Q: The target is the Leptospira acyl-CoA thioester hydrolase of the YbgC/YbaW family: MKSKENNFQYSFRVRYSEVDSQGIVFNANYLNYLDVAITEYFRSKGISYSEFIERYQLDFHVVQSLIDYRNGAKFDDVLDVLLSPSYKSSKIYWSFQIKCSEKNICSGMLTYITVSHVTKKIVSLPEEVGRLLEFSVKVDTKE

The starting minibinder is: EEYPYSYELVDPETFDATLFDIEELELLIELYEEMLEDLKKRPAKNEEEKERMIKRFEEIIKKMREQKAKLEAEAAQ

Co-folded model of the target and the binder:
């Protein structure tokens, strides 16, 4: 069961503009890395983010984020972003881990909320979109 | 343990607890409280930064608890 989770991975190399004077990635860049990985997730399912916006007239906004930074990534490291999305009604939960080889760089969760691009109101994610993007339905359990 | 503290949270000023139902708030409160307890126990390299992060956790948790209480009161009516 646990080994059958959505295990989308996006890999990239850390560049000069992303690090401080000690060669360590600025923490703010990890949100950018996650944003890129999420857009690549859409592309991996056959639809670019821009095509998705035009077709469905939906936007996503971050309404919750929690990132636990365990190790700093360095210039020239190759990072692997692992994403495991799920959804409930209007919300998409992006569980994530960023690794360098076997070292855990950071992990956590981002919650997106679905908003109509036209009305700017919160709307439920259409079930057909959840199926297209292969989002798991989140089961509410006490943790 | 090479990077003993650093958490990133949504900005408490922009966090809107009204977007969440009672079950979601219960799960988020539990998660945030566990992280806060962990943060308090870790040694601090920069005590000012640790104290700032504790306050951010506390602000978000407070908003979630207030909203949860409001929803519970409404459900009881």
């Amino acid at each position: 069961m646990k080994s059958k989770e959505n295990n989308f991975q996006y890999s990239f190399r850390v560049r000069y503009s992303e690090v401080d004077s000690q060669g360590i990635v600025f923490n703010a860049n990890y949100l950018n890395y996650l944003d890129v990985a999420i857009t690549e997730y859409f592309r991996s399912k056959g639809i670019s983010y821009s095509e998705f916006i035009e077709r469905y007239q939906l936007d996503f906004h971050v309404v919750q984020s929690l990132i636990d930074y365990r190790n700093g990534a360095k210039f020239d490291d190759v990072l692997d972003v692992l994403l495991s999305p799920s959804y409930k009604s209007s919300k998409i939960y992006w569980s994530f881990q960023i690794k360098c080889s076997e070292k855990n760089i950071c992990s956590g969760m981002l919650t997106y909320i679905t908003v109509s691009h036209v009305t700017k109101k919160i709307v439920s994610l259409p079930e057909e979109v959840g199926r297209l993007l292969e989002f798991s339905v989140k089961v509410d359990t006490k943790e | 343990e090479e990077y003993p503290y650093s958490y990133e949270l949504v900005d408490p000023e922009t966090f809107d607890a009204t977007l969440f139902d009672i079950e979601e708030l219960e799960l988020l409160i539990e998660l945030y409280e566990e992280m806060l307890e962990d943060l308090k126990k870790r040694p601090a390299k920069n005590e000012e930064e640790k104290e700032r992060m504790i306050k951010r956790f506390e602000e978000i948790i407070k908003k979630m608890r207030e909203q949860k209480a409001k929803l519970e009161a409404e459900a009881a009516q």

A: All structures and binding outcomes here come from computation, not measurement.

Q: The first mutant is Phe15Val + Arg42His, both in binder loops, with no reliable starting pose to show their contacts. Is the target held more firmly?

A: No, less firmly, by prediction. The mutant has no reliable pose either, so contacts offer no explanation.

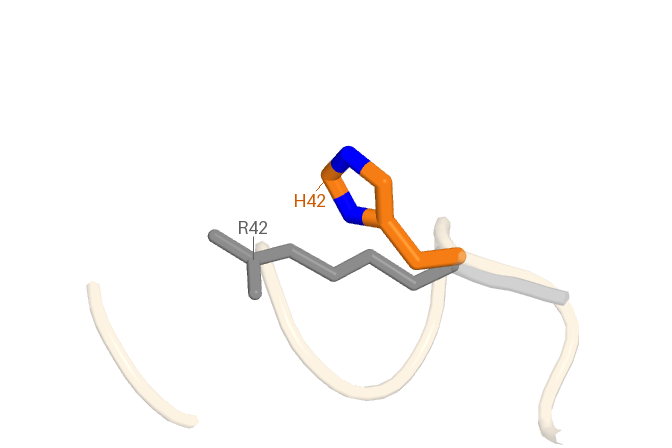
Arg42His, with no target residue close enough to draw; in close-ups, old side chains are gray, new ones orange and target residues blue. Dashes in these pictures mark polar contacts in a single prediction; some don't hold up in repeat predictions, and the text doesn't count them.

Q: Does Asp21Glu + Leu28Gly + Arg42Glu, in the binder's loops and first helix, improve on the start?

A: No, it is a predicted regression. Glycine can destabilize a helix, but with the pose still uncertain the cause is unknown.

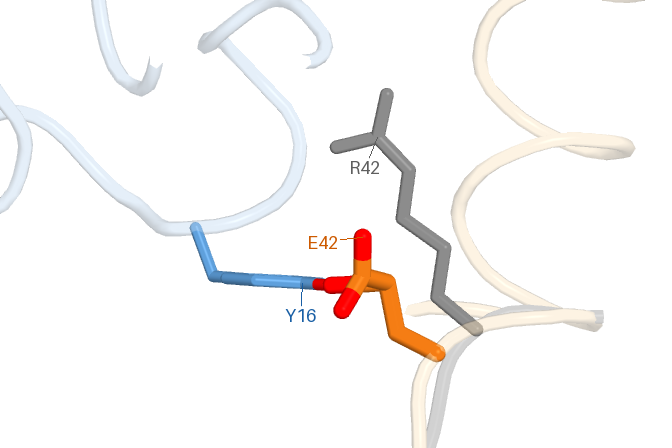
Arg42Glu with target Tyr16.

Q: Is Val10Thr, at a binder loop position with no known contacts, bad news for binding?

A: No, it is very good news: predicted binding rises sharply, making this the best design so far. A pose emerges in which Thr10 hydrogen-bonds to target Ser65 through both backbone and side chain. Threonine keeps valine's branched shape but adds a hydroxyl, which probably anchors the binder against this target strand.

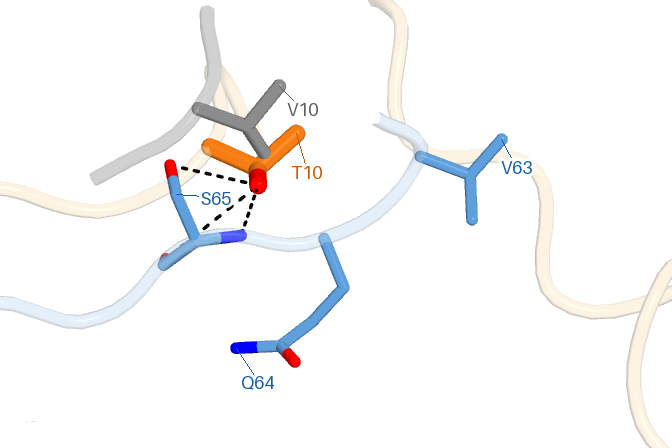
Val10Thr with target Val63, Gln64 and Ser65.

Q: Next is Glu26Arg + Tyr32Leu + Arg42Phe. Glu26 has no steady contact. Tyr32, in the first helix, hydrogen-bonds to target Gln64 and Ser65 and rests on Leu66, while Arg42 forms a salt bridge with target Asp68. Should this be avoided?

A: Yes, predicted binding drops steeply, and the pose becomes uncertain. Losing the salt bridge or the aromatic ring could matter, but the edits cannot be separated.

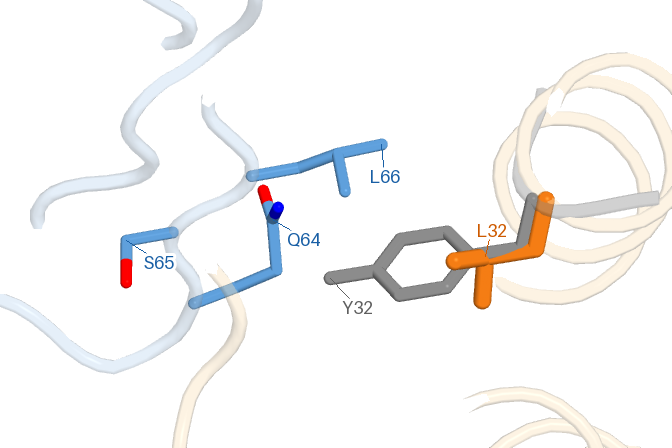
Tyr32Leu with target Gln64, Ser65 and Leu66.

Q: Glu8, in the binder's strand, pairs its backbone with target Ile67 and lies against Ile67 and Tyr69. Would Glu8Asp strengthen the grip?

A: No, the modelled grip is far weaker. The binder shifts pose, leaving Asp8 near the like charge of target Asp35. Aspartate is shorter and less suited to strands, so it probably supports the pairing and packing poorly.

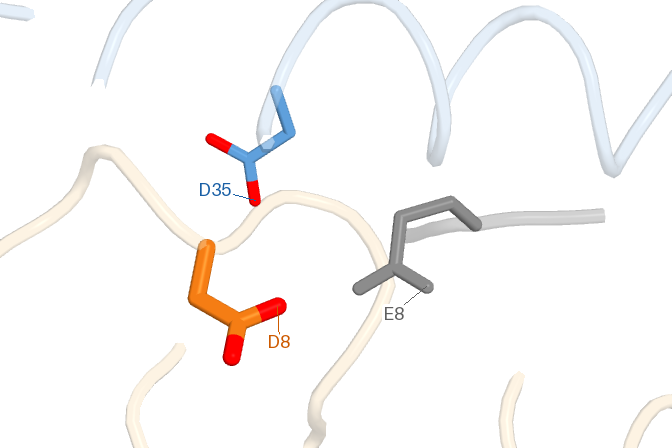
Glu8Asp with target Asp35.

Q: Besides those Glu8 contacts and the Tyr32 contacts, binder Glu24 forms a salt bridge with target Lys91 and a hydrogen bond with Tyr93. True or false: Glu8Tyr + Glu24Tyr + Tyr32Arg makes a weaker binder.

A: True, far weaker in the prediction, with no dependable pose. Three interface side chains change together, so none can be singled out.

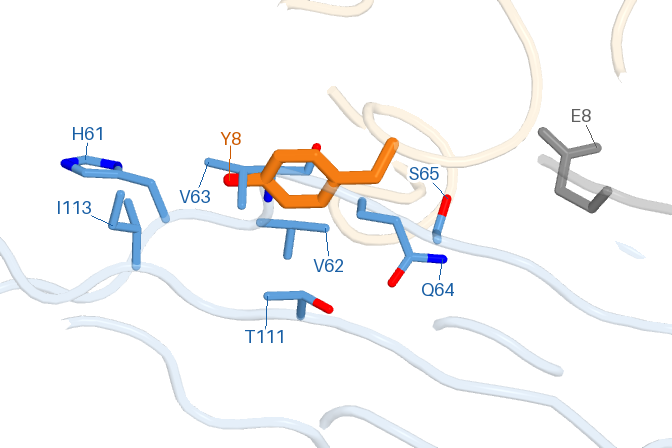
Glu8Tyr with target residues including Val63, Gln64 and Ser65.

Q: In the binder's loops, Ser6 pairs its backbone with target Tyr69, and Phe20 rests on target Lys91 and Thr111. Does Ser6Tyr + Phe20Arg hold the target more firmly?

A: No, much less firmly by prediction, and no clear pose remains. Arginine beside target Lys91 may be repelled, though the bulk of Tyr6 could also contribute.

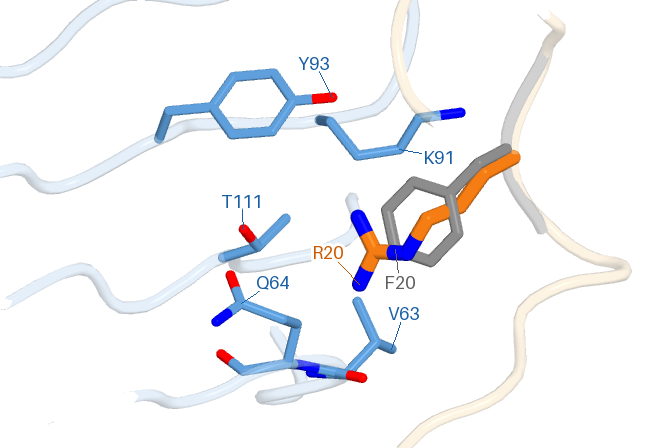
Phe20Arg with target Lys91, Tyr93 and Thr111.

Q: Is Glu1Lys + Glu8Asp + Leu19Met an improvement? Glu1 grazes target Asn71, Glu8 pairs with Ile67, and the loop residue Leu19 sits against target Val63 and Ile113.

A: No, it is a computed regression. In a different pose, Lys1 has no steady partner, Met19 meets target His61, Val115 and Ile122, and Asp8 again approaches target Asp35. Glu8Asp is the likely culprit, since it shifts the pose by itself.

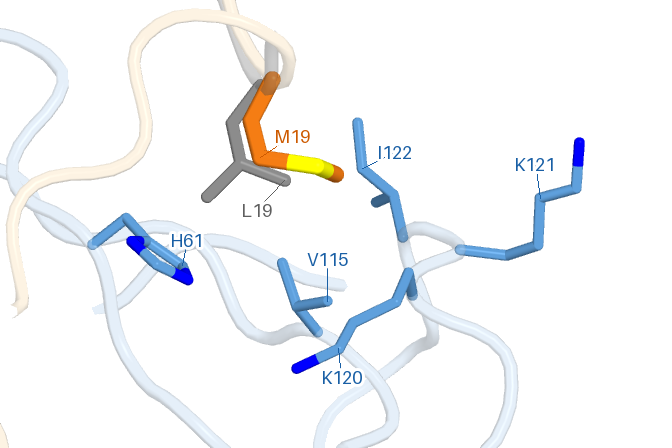
Leu19Met with target His61, Val115 and Ile122.

Q: Is Glu8Gln + Met35Phe bad news? Glu8 lies along target Ile67 and Tyr69, and Met35, in the first helix, touches target Leu66.

A: No, predicted binding improves, and this becomes the best design so far. Gln8 keeps the backbone pairing and adds a hydrogen bond to target Tyr69, while Phe35 covers target Leu66 and Asp68. Keeping glutamate's length without its charge may help, as may the broader ring.

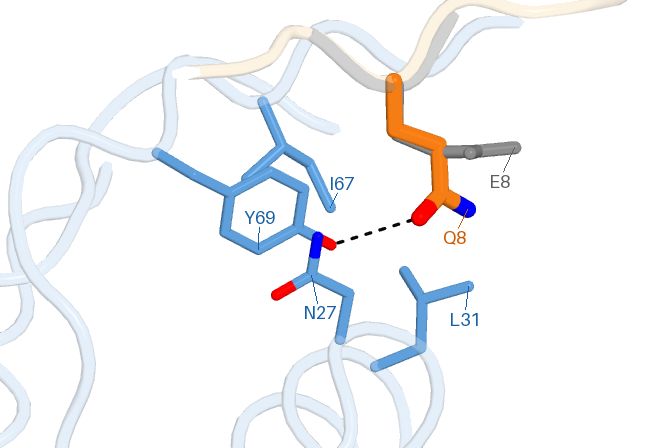
Glu8Gln with target Asn27, Leu31, Ile67 and Tyr69.

Q: Binder Phe20 now leans on target Lys91, and Leu28 on target Gln64. Should Phe20Arg + Leu28Ile be avoided?

A: Yes, modelled binding falls a long way. The pose changes: both new residues touch target Val63, and Arg20 hydrogen-bonds to the backbone of target Val62. Both Arg20 mutants fare badly, suggesting that a positive charge is unwelcome here, though neither isolates it.

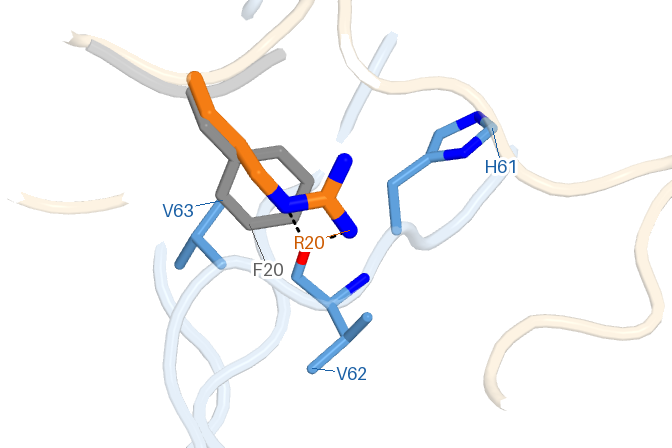
Phe20Arg with target His61, Val62 and Val63.

Q: Would Thr10Trp + Arg42Leu strengthen the grip? Thr10 hydrogen-bonds to target Ser65, and Arg42 pairs with target Asp68.

A: No, the predicted grip weakens greatly, and the pose is no longer trustworthy. Tryptophan lacks the hydroxyl and probably crowds the target strand, while leucine cannot form the salt bridge.

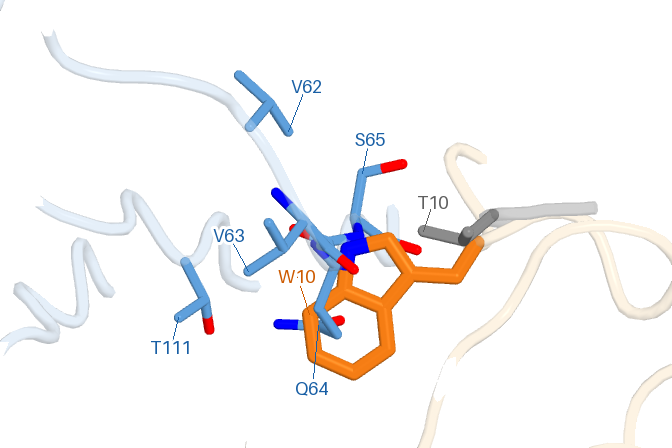
Thr10Trp with target Val63, Gln64 and Ser65.

Q: Binder Gln8 hydrogen-bonds to target Ile67 and Tyr69, and Leu28 touches target Gln64. True or false: Gln8Met + Leu28Arg weakens binding.

A: True, it is predicted to be much weaker, without a settled pose. Methionine lacks the polar amide, and arginine puts a charge at a packing position; either could be responsible.

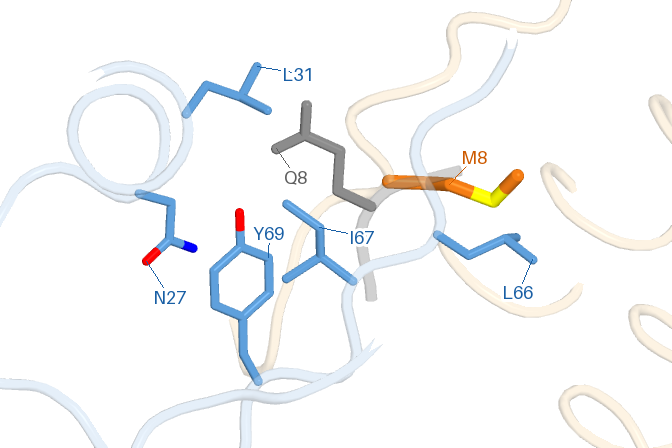
Gln8Met with target Asn27, Leu31, Ile67 and Tyr69.

Q: In the binder's first helix, Leu27 touches target Lys138, and Leu31 touches target Leu66 and Met109. Does Leu27Met + Leu31Arg bind more firmly?

A: Yes, more firmly by prediction, so it is now the best design so far. Met27 reaches target Tyr93 and Met109, and Arg31 keeps only the Met109 contact. Binder Leu28 also gains target Met109, and Phe35 gains target Gly108. The helix seems to settle more snugly, though the credit cannot be divided.

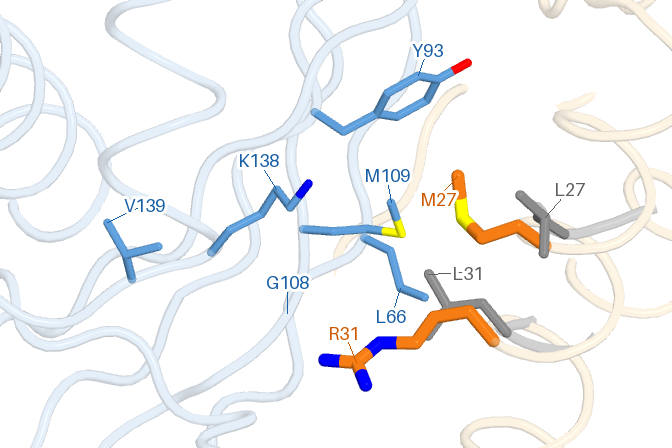
Leu27Met + Leu31Arg with target Leu66, Tyr93, Met109 and Lys138.

Q: Glu30 and Arg65, one in each binder helix, have no steady target contact. Is Glu30Ala + Arg65Lys an improvement?

A: No, computed binding is neither better nor worse, and the edits are not kept. The replacements also stay clear of the target, which probably explains it.

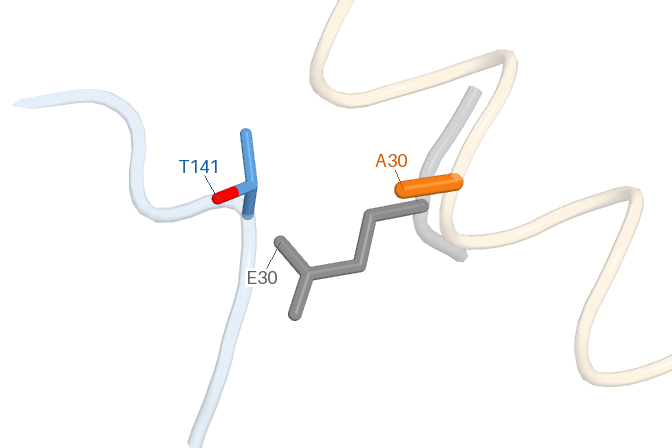
Glu30Ala with target Thr141.

Q: Is Tyr3Gln + Phe35Leu bad news? Tyr3 has no steady partner, while Phe35 covers target Leu66, Asp68 and Gly108.

A: No, it is neither good nor bad in the prediction, so the best design so far stands. Gln3 brushes target Asn71, Leu35 touches only target Leu66, and binder Leu9 loses its contact there. The ring's extra reach appears dispensable.

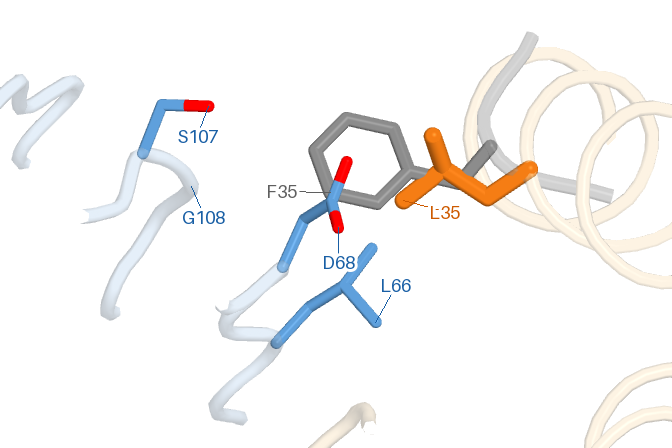
Phe35Leu with target Leu66, Asp68, Ser107 and Gly108.

Q: Should Pro4Gly + Ser6Gly + Leu9Ile be avoided? Pro4 makes no lasting contact, Ser6 pairs its backbone with target Tyr69, and Leu9, in the binder's strand, rests on target Leu66.

A: No, it boosts predicted binding and becomes the best design so far. The contacts are unchanged and do not explain the gain. Isoleucine's preference for strands or the glycines' flexibility might ease the pairing.

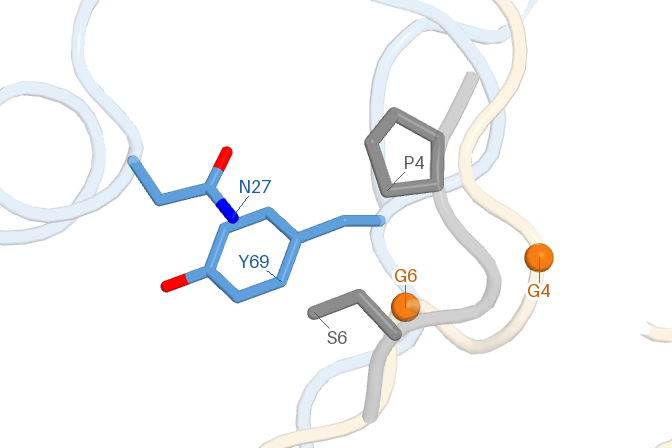
Pro4Gly and Ser6Gly with target Asn27 and Tyr69.

Q: Would Tyr32His + Glu34Gln strengthen the grip? Tyr32 packs against target Gln64 and Leu66 and hydrogen-bonds to Gln64 and Ser65; Glu34 has no steady contact.

A: No, modelled binding stays roughly where it was, and the mutant is set aside. His32 keeps the packing without the hydrogen bonds, Gln34 stays free, and binder Thr10 loses a hydrogen bond to target Ser65. The ring's packing may matter more than tyrosine's hydroxyl.

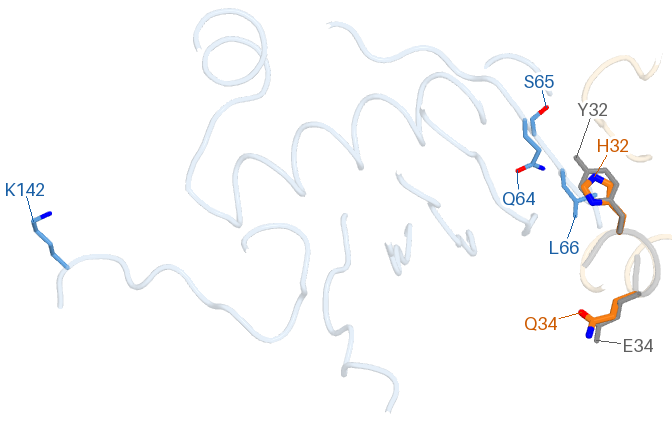
Tyr32His + Glu34Gln with target Gln64, Ser65, Leu66 and Lys142.

Q: Binder Phe15 rests on target Gln64, and Glu24 sits among target Lys88, Lys91 and Tyr93. True or false: Phe15Ile + Glu24Lys makes a weaker binder.

A: True, predicted binding is far weaker, with no reliable pose. The charge reversal probably trades the salt bridge to target Lys91 for repulsion, though losing the Phe15 ring may contribute.

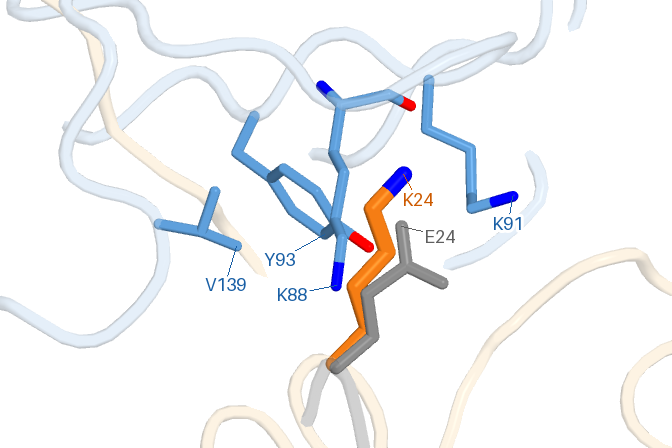
Glu24Lys with target Lys88, Lys91, Tyr93 and Val139.

Q: Neither Tyr5 nor Asn46, both in binder loops, steadily touches the target. Does Tyr5Gln + Asn46Asp hold it more firmly?

A: No, about as firmly by prediction, so it is not adopted. Gln5 only skims target Tyr69 and Arg70, and Asp46 has no partner, so both seem peripheral.

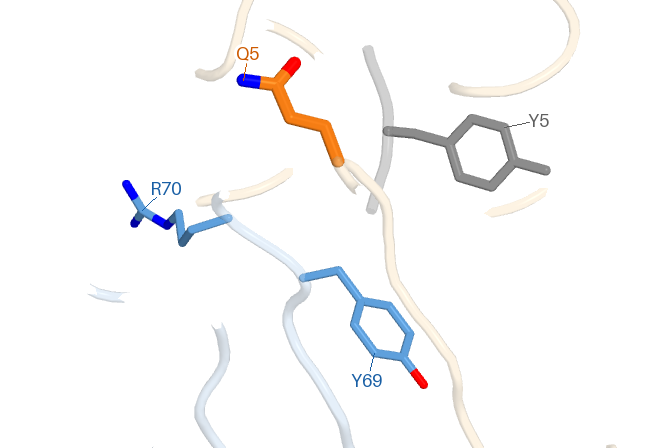
Tyr5Gln with target Tyr69 and Arg70.

Q: Which design is best overall?

A: The one carrying Pro4Gly + Ser6Gly + Glu8Gln + Leu9Ile + Val10Thr + Leu27Met + Leu31Arg + Met35Phe. It has a confidently modelled interface and far better predicted binding than the start: EEYGYGYQITDPETFDATLFDIEELEMLIERYEEFLEDLKKRPAKNEEEKERMIKRFEEIIKKMREQKAKLEAEAAQ

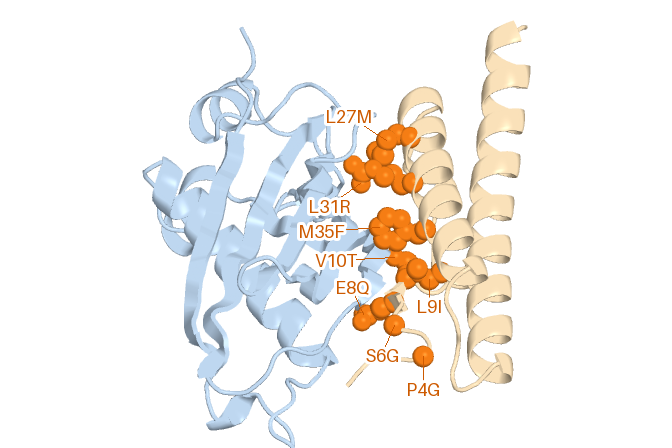
The final complex, with the target pale blue, the binder pale orange and side chains that differ from the start as orange spheres.

Q: What does this target want from a binder?

A: The predictions favor pairing along the target strand from Ser65 to Tyr69, through the backbones of binder residues 6, 8 and 10. The clearest single gain is the small, hydroxyl-bearing Thr10. Position 8 suits a longer polar side chain, glutamine or glutamate, and position 9 a hydrophobic one against target Leu66.

They also favor nonpolar packing around that strand: binder Phe15 and Leu28 on target Gln64, Leu19 on Val63 and Ile113, Phe20 on Lys91 and Tyr93, and Met27 on Tyr93 and Met109. Binder position 32 accepts tyrosine or histidine, and 35 phenylalanine or leucine. Charges are complementary, with binder Asp21, Glu23 and Glu24 facing target Lys88 and Lys91, and binder Arg42 facing target Asp68.

The predictions argue most directly against aspartate at binder position 8. On evidence from combined edits, they also disfavor bulk at 10, positive charge at 20, 24 or 28, and the loss of Arg42.